# A nanobody against the strand and loop surface of a KTSC domain

The site on this KTSC domain-containing protein, from the Bacteroidota/Chlorobiota group, posed a mixed chemical problem. Aromatic and aliphatic side chains lay beside charged residues and exposed loop backbone, so a binder had to cover greasy surface while supplying partners for polar groups.

Target sequence: MDLKWQEIGFDSDNIERIAHDGQKLYVEFKKTGKGYYYEDVSYEIFVRIMNKEVYSKSEGKPSFGATFNMLVIKSGFIGEQYR

Starting nanobody (VHH): QVQLQESGGGLVQAGGSLRLSCAASGRIDSILAIGWYRQAPGKEREFVATIAESGRTNYADSVKGRFTISRDNAKNTVYLQMNSLKPEDTAVYYCAAYDIEKIEVFSRGTDSVSYWGQGTQVTVSS

Modelled complex:
């Protein structure tokens, strides 16, 4: 699979890179090196994550990780580990 | 600390139905989701279904259309309605809870589970 990865580790405390293939969201984490995909997470949600819509108090700024947590995790989308 | 108490397991004939219950108690305000896993003899514990605080449900492909997960917020209880049961559904069913303060990721693997129940046996005879 030829995913168009966004390499965001330079500006995120916990996410290394993120991609969307039109059907699934893919996220790889810095700490564990693990990757998960999320079925039925829309491309619009991916765009909102890339826009860092949610502020992170711990990072002191708008955050990829905080937005992912709010829009994907807290919304109840369940991931599947691929790596 | 969270306690999970399962009930509703038992012996049922193929094609029959059972309803499992999981009552959650303790410090439950940070629980993101409650769900069910099952473990057949000689196999790994596998994901069955979850219901999140948001109301979103997730199902394993093997149970879609036959099992329904639901929640009664007034009782802090999650139900698994199991219809059209097959012998391959025979397993110990475990209630599982995911604590948003303890997890990095919400995933189908067992590593995301913060609390387990003791399990309830479901046996489906042919």
């Amino acid at each position: 699979m030829d995913l168009k990865w966004q390499e965001i580790g330079f500006d995120s405390d916990n996410i290394e890179r993120i991609a969307h293939d039109g059907q699934k969201l893919y996220v790889e984490f810095k700490k564990t090196g693990k990757g998960y995909y999320y079925e039925d997470v829309s491309y619009e949600i991916f765009v909102r994550i890339m826009n860092k819509e949610v502020y992170s108090k711990s990072e002191g700024k708008p955050s990829f990780g905080a937005t992912f947590n709010m829009l994907v995790i807290k919304s109840g989308f369940i991931g599947e580990q691929y790596r | 600390q969270v306690q999970l108490q399962e009930s509703g397991g038992g012996l049922v004939q193929a094609g029959g139905s059972l309803r499992l219950s999981c009552a959650a108690s303790g410090r439950i305000d940070s629980i993101l989701a409650i769900g069910w896993y099952r473990q057949a003899p000689g196999k790994e514990r596998e994901f069955v279904a979850t219901i999140a605080e948001s109301g979103r449900t997730n199902y394993a492909d093997s149970v879609k259309g036959r099992f329904t997960i639901s929640r009664d917020n007034a009782k802090n209880t999650v139900y698994l309605q199991m219809n059209s049961l097959k012998p391959e559904d025979t397993a110990v069913y475990y209630c599982a809870a995911y604590d948003i303060e303890k997890i990095e990721v919400f995933s189908r693997g067992t590593d995301s589970v913060s609390y387990w129940g003791q399990g309830t046996q479901v046996t489906v005879s042919s």

All structures and binding outcomes here were predicted by computer, not measured. Numbering runs sequentially along each chain rather than following an antibody scheme.

Initially, the nanobody's CDR1 lay against target I73 and K74, CDR2 met the target loop from S75 to I78, and CDR3 reached from that loop to target F29, Y36 and E80. Each variant edited the running best nanobody and was compared with it.

## CDR3 and the neighbouring CDR2 edge

N58→H + E104→T + V105→G + S107→T was predicted to be harmful. Binder G105 lost valine's contacts with target F29 and Y36, and binder T104 no longer reached target F29. Binder positions 58 and 107 kept their partners, so uncovering the aromatic patch was a likely cost.

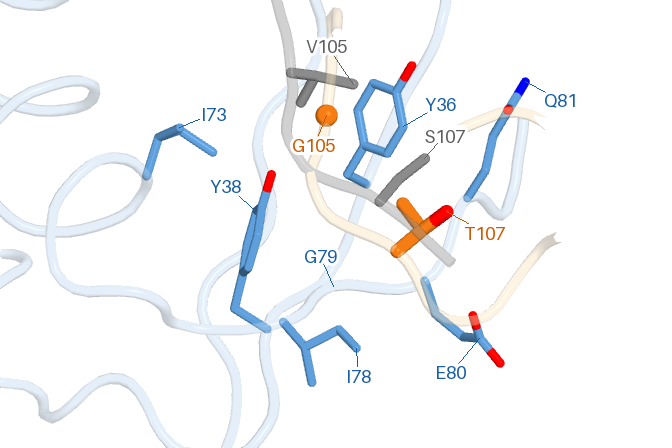
S107→T and V105→G near target Y36, Y38 and G79, with old side chains gray, new ones orange and target residues blue. The close-ups each come from a single predicted structure, whose polar contacts are dashed; only those that persist from model to model count as bonds in the text.

N58→H + F106→L + S112→D was predicted to be helpful, and became the running best. Binder L106 gave up phenylalanine's contacts with target I73 and F77 but kept the backbone hydrogen bond to target G79. Binder E104 gained a hydrogen bond to target T32, and binder V105 reached target F68. The smaller leucine may have let CDR3 settle differently, though no edit was isolated.

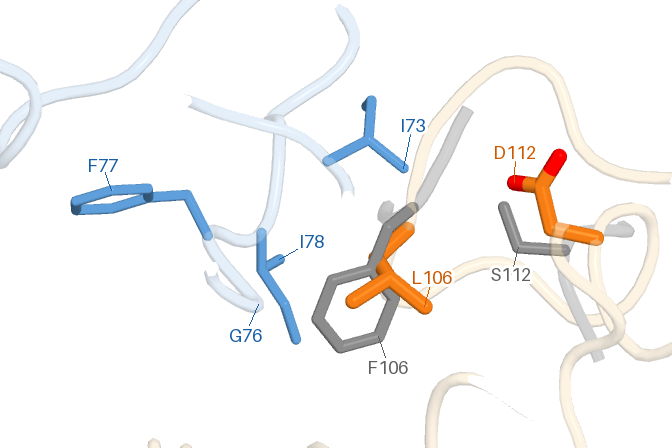
F106→L and S112→D, shown with target I73, G76, F77 and I78.

For L32→V + H58→M + E104→W, the prediction was very harmful. Binder W104 lay against target N14 and F29 but lost the hydrogen bond to target T32. Binder M58 dropped the bond to the target G76 backbone, and binder V32 only grazed target K74. Trading polar partners for hydrophobic bulk probably hurt.

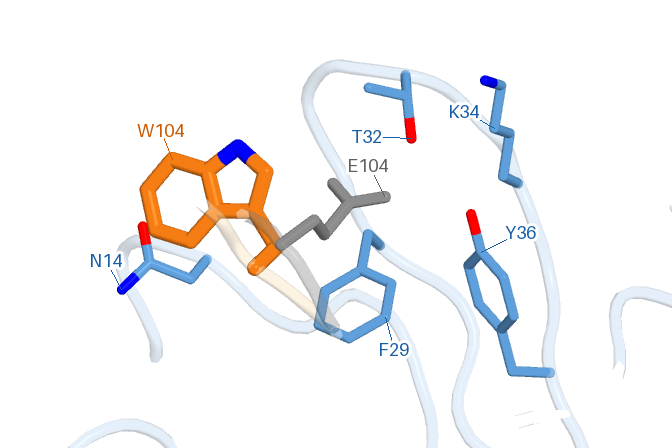
E104→W beside target N14, F29 and T32.

## CDR3 along the target's strands

I103→N + L106→F + S107→T + R108→I came out as harmful in the prediction. Binder I108 rested on target I78 but could not replace arginine's salt bridge to target E80, a plausible cause. Binder I100 also lost its contact with target K74.

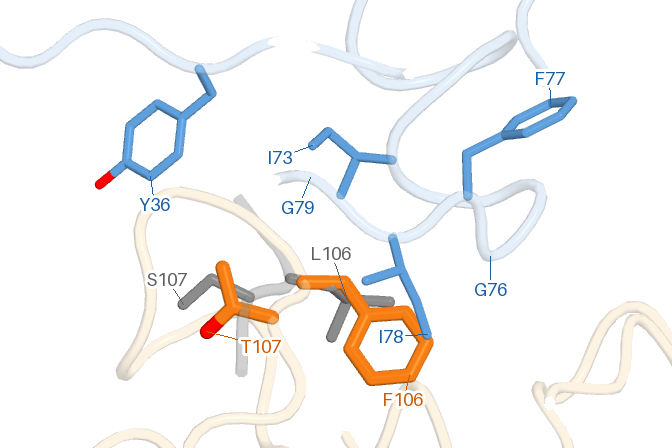
L106→F and S107→T with target Y36, G76, I78 and G79.

S107→T + G109→N was predicted to be helpful, and both edits were carried forward. With its extra methyl group, binder T107 sat against target Y36, which serine had only brushed, while binder N109 skimmed target Q81. Binder E104 gained packing and a hydrogen bond with target Y36, suggesting that fuller engagement of this tyrosine mattered.

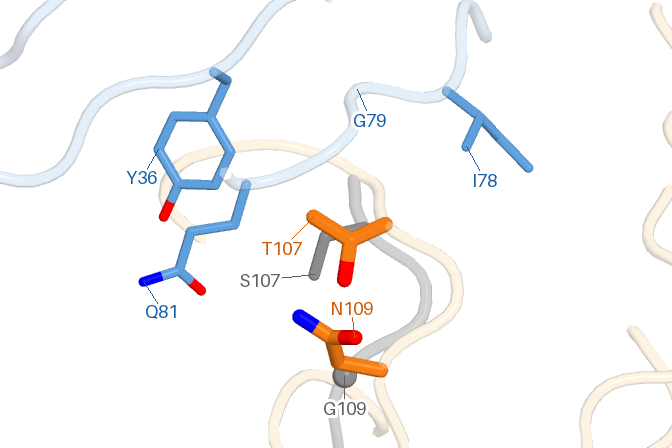
S107→T and G109→N near target Y36, G79 and Q81.

H58→N + E104→T + V105→T + T107→G was predicted to be strongly harmful. Binder T104 lacked glutamate's hydrogen bonds to target T32 and Y36, and binder G107 left that tyrosine. Binder T105 bonded to target Y38 but lost target F29, F68 and I73. New polar contacts elsewhere apparently did not compensate.

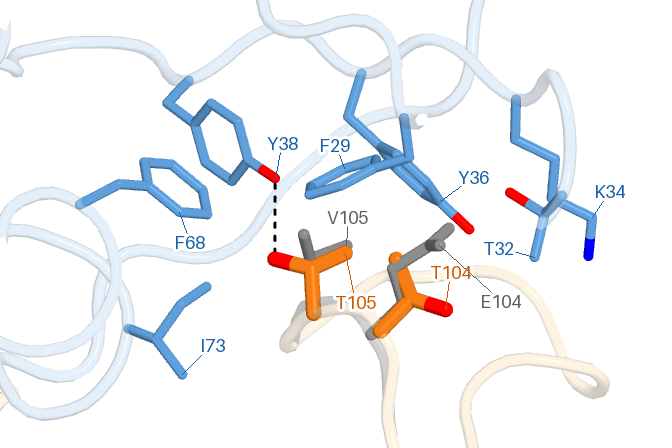
V105→T and E104→T among target F29, T32, Y36, Y38 and F68.

## CDR1 and the interface rim

D29→S + L32→V + Y98→A + T110→P was predicted to be helpful, giving the next running best. Binder positions 29, 98 and 110 had no stable target contact before or after, and binder V32 loosened contact with target I73 and K74. However, binder H58 regained its bond to the target G76 backbone, and binder V105 added target Y38. An indirect effect, perhaps proline stiffening CDR3, was possible, but the edited residues' contacts did not explain the gain.

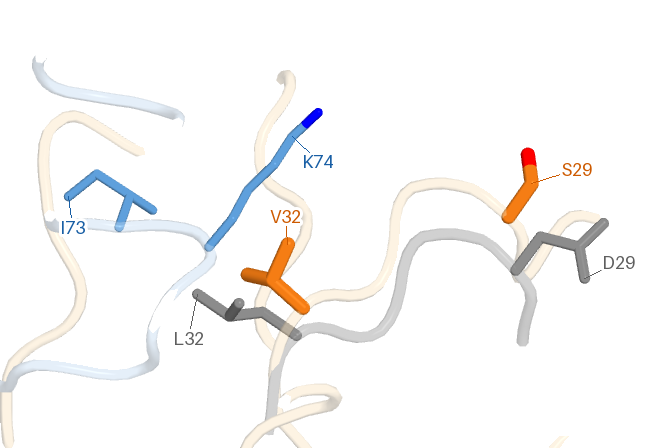
L32→V and D29→S, shown with target I73 and K74.

V32→L + H58→N + L106→F + T107→S was very harmful by prediction. These restored starting residues packed more widely, with binder F106 covering target I73, G76, F77 and I78. Yet binder E104 lost target F29 and its bond to target T32. Extra contact along the loop may have come at the expense of that neighbouring fit.

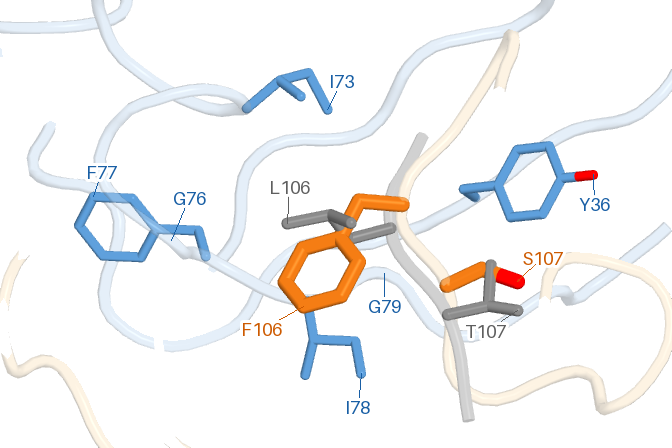
L106→F and T107→S against target Y36, I73, F77 and I78.

## The middle of CDR3

L106→V + T107→R was predicted to be markedly harmful. Binder V106 kept the backbone bond to target G79 but shifted its packing from target G76 to I78. Binder R107 retained target Y36 and bonded to target Q81, while binder V105 lost target F68. These modest changes did not clearly explain so large a setback.

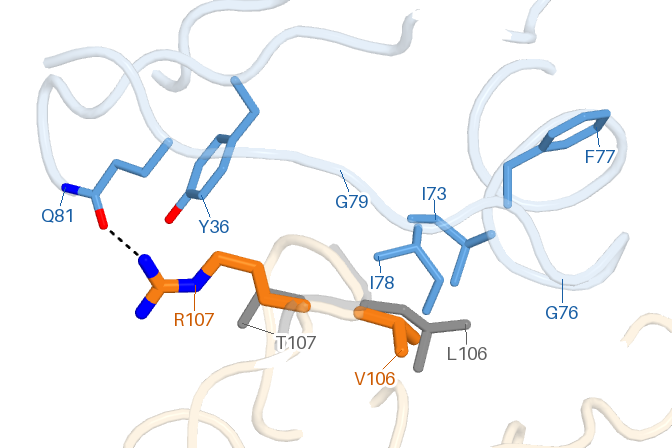
L106→V and T107→R with target Y36, G76, I78 and Q81.

The prediction for V105→G + L106→F + R108→L was harmful. Binder V105 had nestled among target F29, Y36, Y38, F68 and I73, a hydrophobic cluster that glycine could only skim. Binder L108 kept target I78 but lost the salt bridge to target E80. Either loss could have contributed.

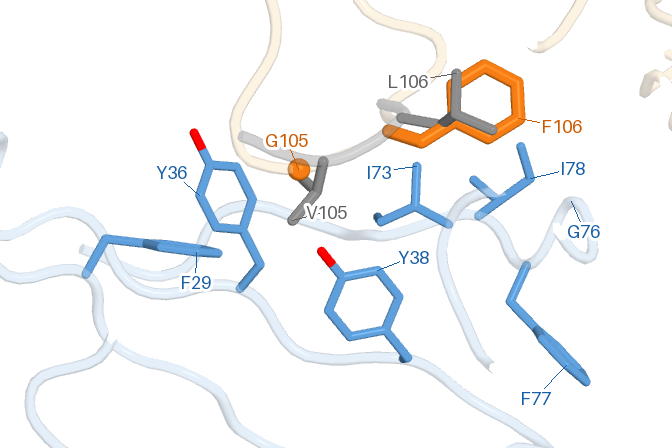
L106→F and V105→G near target F29, Y36, Y38 and I73.

## The target-facing side chains of CDR2 and CDR3

R56→G + E104→D + L106→I + R108→T was predicted to be severely harmful. The variant could not be placed reliably, so its contacts were unknown. The edits removed the binder arginines that had bonded to the target S75 backbone and paired with target E80, possibly weakening separate anchors at once.

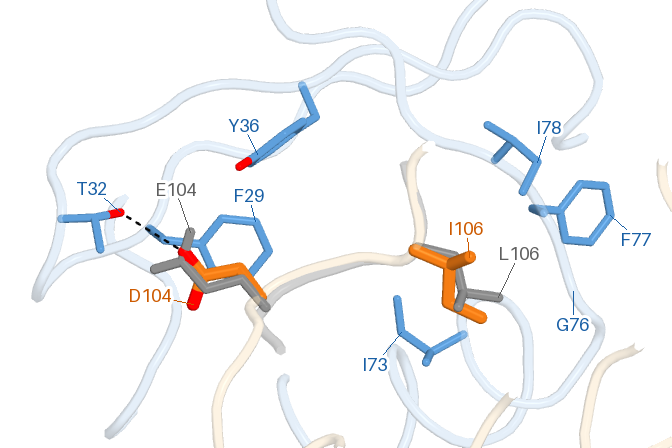
E104→D and L106→I with target F29, T32, Y36 and G76.

S54→N + R56→S + L106→G was also predicted to be very harmful, with no dependable binding geometry. Binder S54 and R56 had hydrogen-bonded to the target S75 backbone, while binder R56 and L106 had covered target G76. Glycine leaves backbone accessible, and the edits probably disrupted a close fit around it.

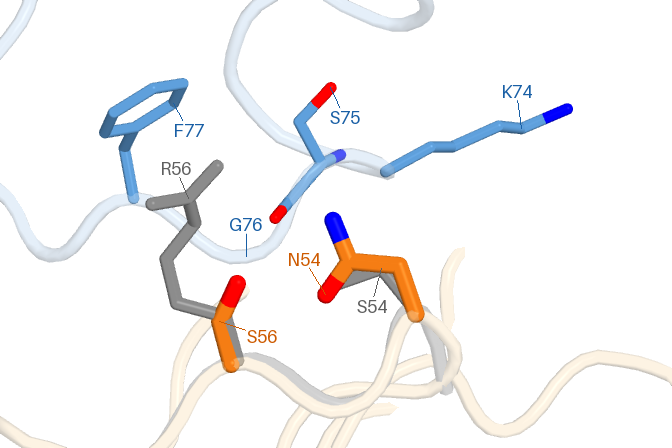
S54→N and R56→S, overlaid on the earlier design's pose, near target S75, G76 and F77.

With E104→D + R108→D, the predicted effect was strongly harmful. No trustworthy complex emerged, but the old contacts suggested reasons. Aspartate at binder 104 kept the charge with less reach toward target T32 and Y36, while at binder 108 it would have faced the like charge of target E80.

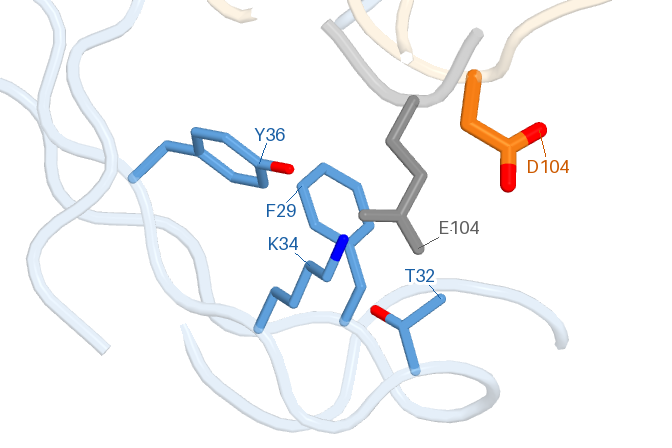
E104→D beside target F29, T32, K34 and Y36.

R56→V + V105→Y was predicted to be highly harmful and left the binding orientation uncertain. Valine at binder 56 could not offer a side-chain hydrogen bond to target S75. Tyrosine at binder 105 may have been too large for the hydrophobic cluster, but the effects were not separable.

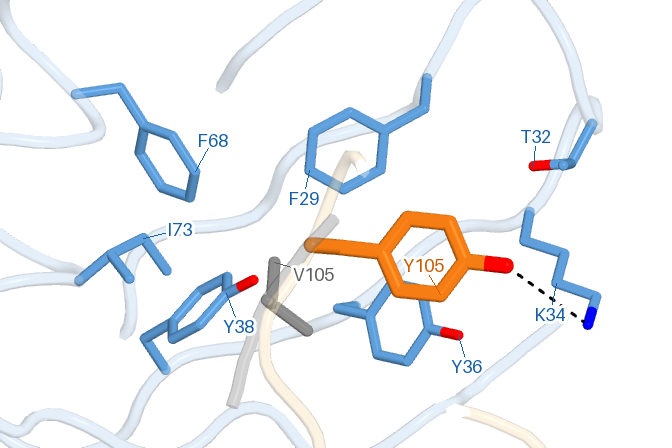
V105→Y among target F29, Y36, Y38, F68 and I73.

R56→Y + H58→F + N109→E came out as very harmful in the prediction. Binder Y56 still covered target G76 and F77, but bonded to target D40 instead of the S75 backbone. Binder F58 kept target I78 without the bond to target G76, and binder E109 made no lasting contact. Binder E104 also lost its bond to target Y36. Aromatic packing seemed a poor substitute for bonding to the loop backbone.

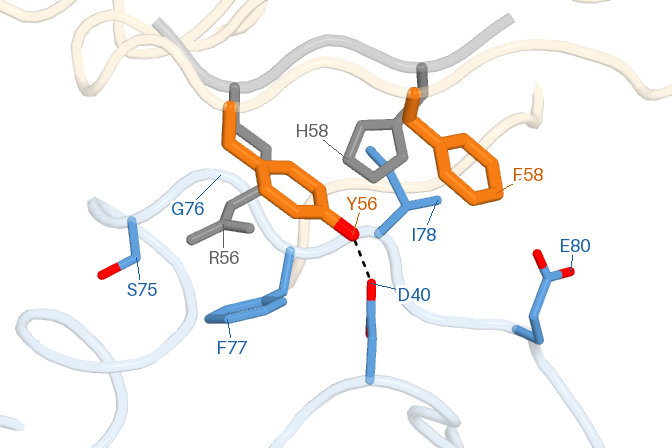
R56→Y and H58→F near target D40, S75, G76 and I78.

R56→L + I103→T + E104→Y + R108→W was predicted to be severely harmful, and gave no reliable placement. Binder I103 had only grazed target I73, so the likelier cause was replacing the charged binder residues that had engaged target S75, T32, Y36 and E80.

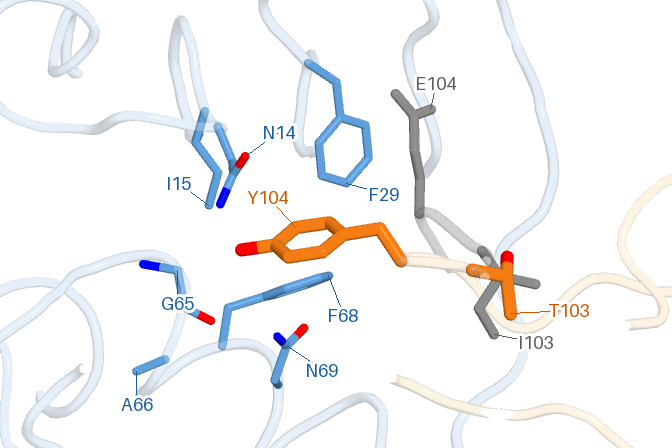
E104→Y and I103→T with target N14, F29, F68 and N69.

## The whole interface

The overall best carried D29→S + L32→V + N58→H + Y98→A + F106→L + S107→T + G109→N + T110→P + S112→D. Its predicted binding was far better than the starting nanobody's, and its interface was modelled with confidence.

Final sequence: QVQLQESGGGLVQAGGSLRLSCAASGRISSIVAIGWYRQAPGKEREFVATIAESGRTHYADSVKGRFTISRDNAKNTVYLQMNSLKPEDTAVYYCAAADIEKIEVLTRNPDDVSYWGQGTQVTVSS

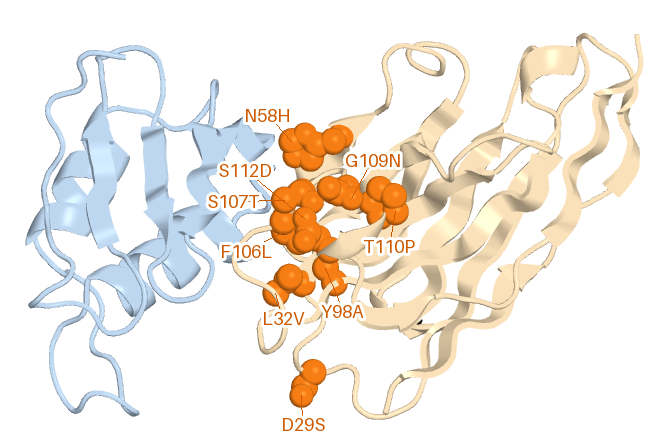
The final complex, with the target pale blue, the binder pale orange and side chains that differ from the start as orange spheres.

Because edits always came in groups, preferences at single positions remained inferences. In CDR3, the predictions favored a compact hydrophobic V105 in the target's aromatic cluster, a long acidic E104 reaching target T32 and Y36, and a basic R108 opposite target E80. They also favored binder L106 over phenylalanine, with its backbone bonded to target G79, and binder T107 against target Y36. In CDR2, they favored hydrogen-bond donors, binder S54, R56 and H58, facing the backbone of target S75 and G76.

The predictions went against variants that replaced binder R56, E104 or R108, made binder 105 tiny, polar or bulky, or traded hydrogen bonds to the target loop for hydrophobic packing alone.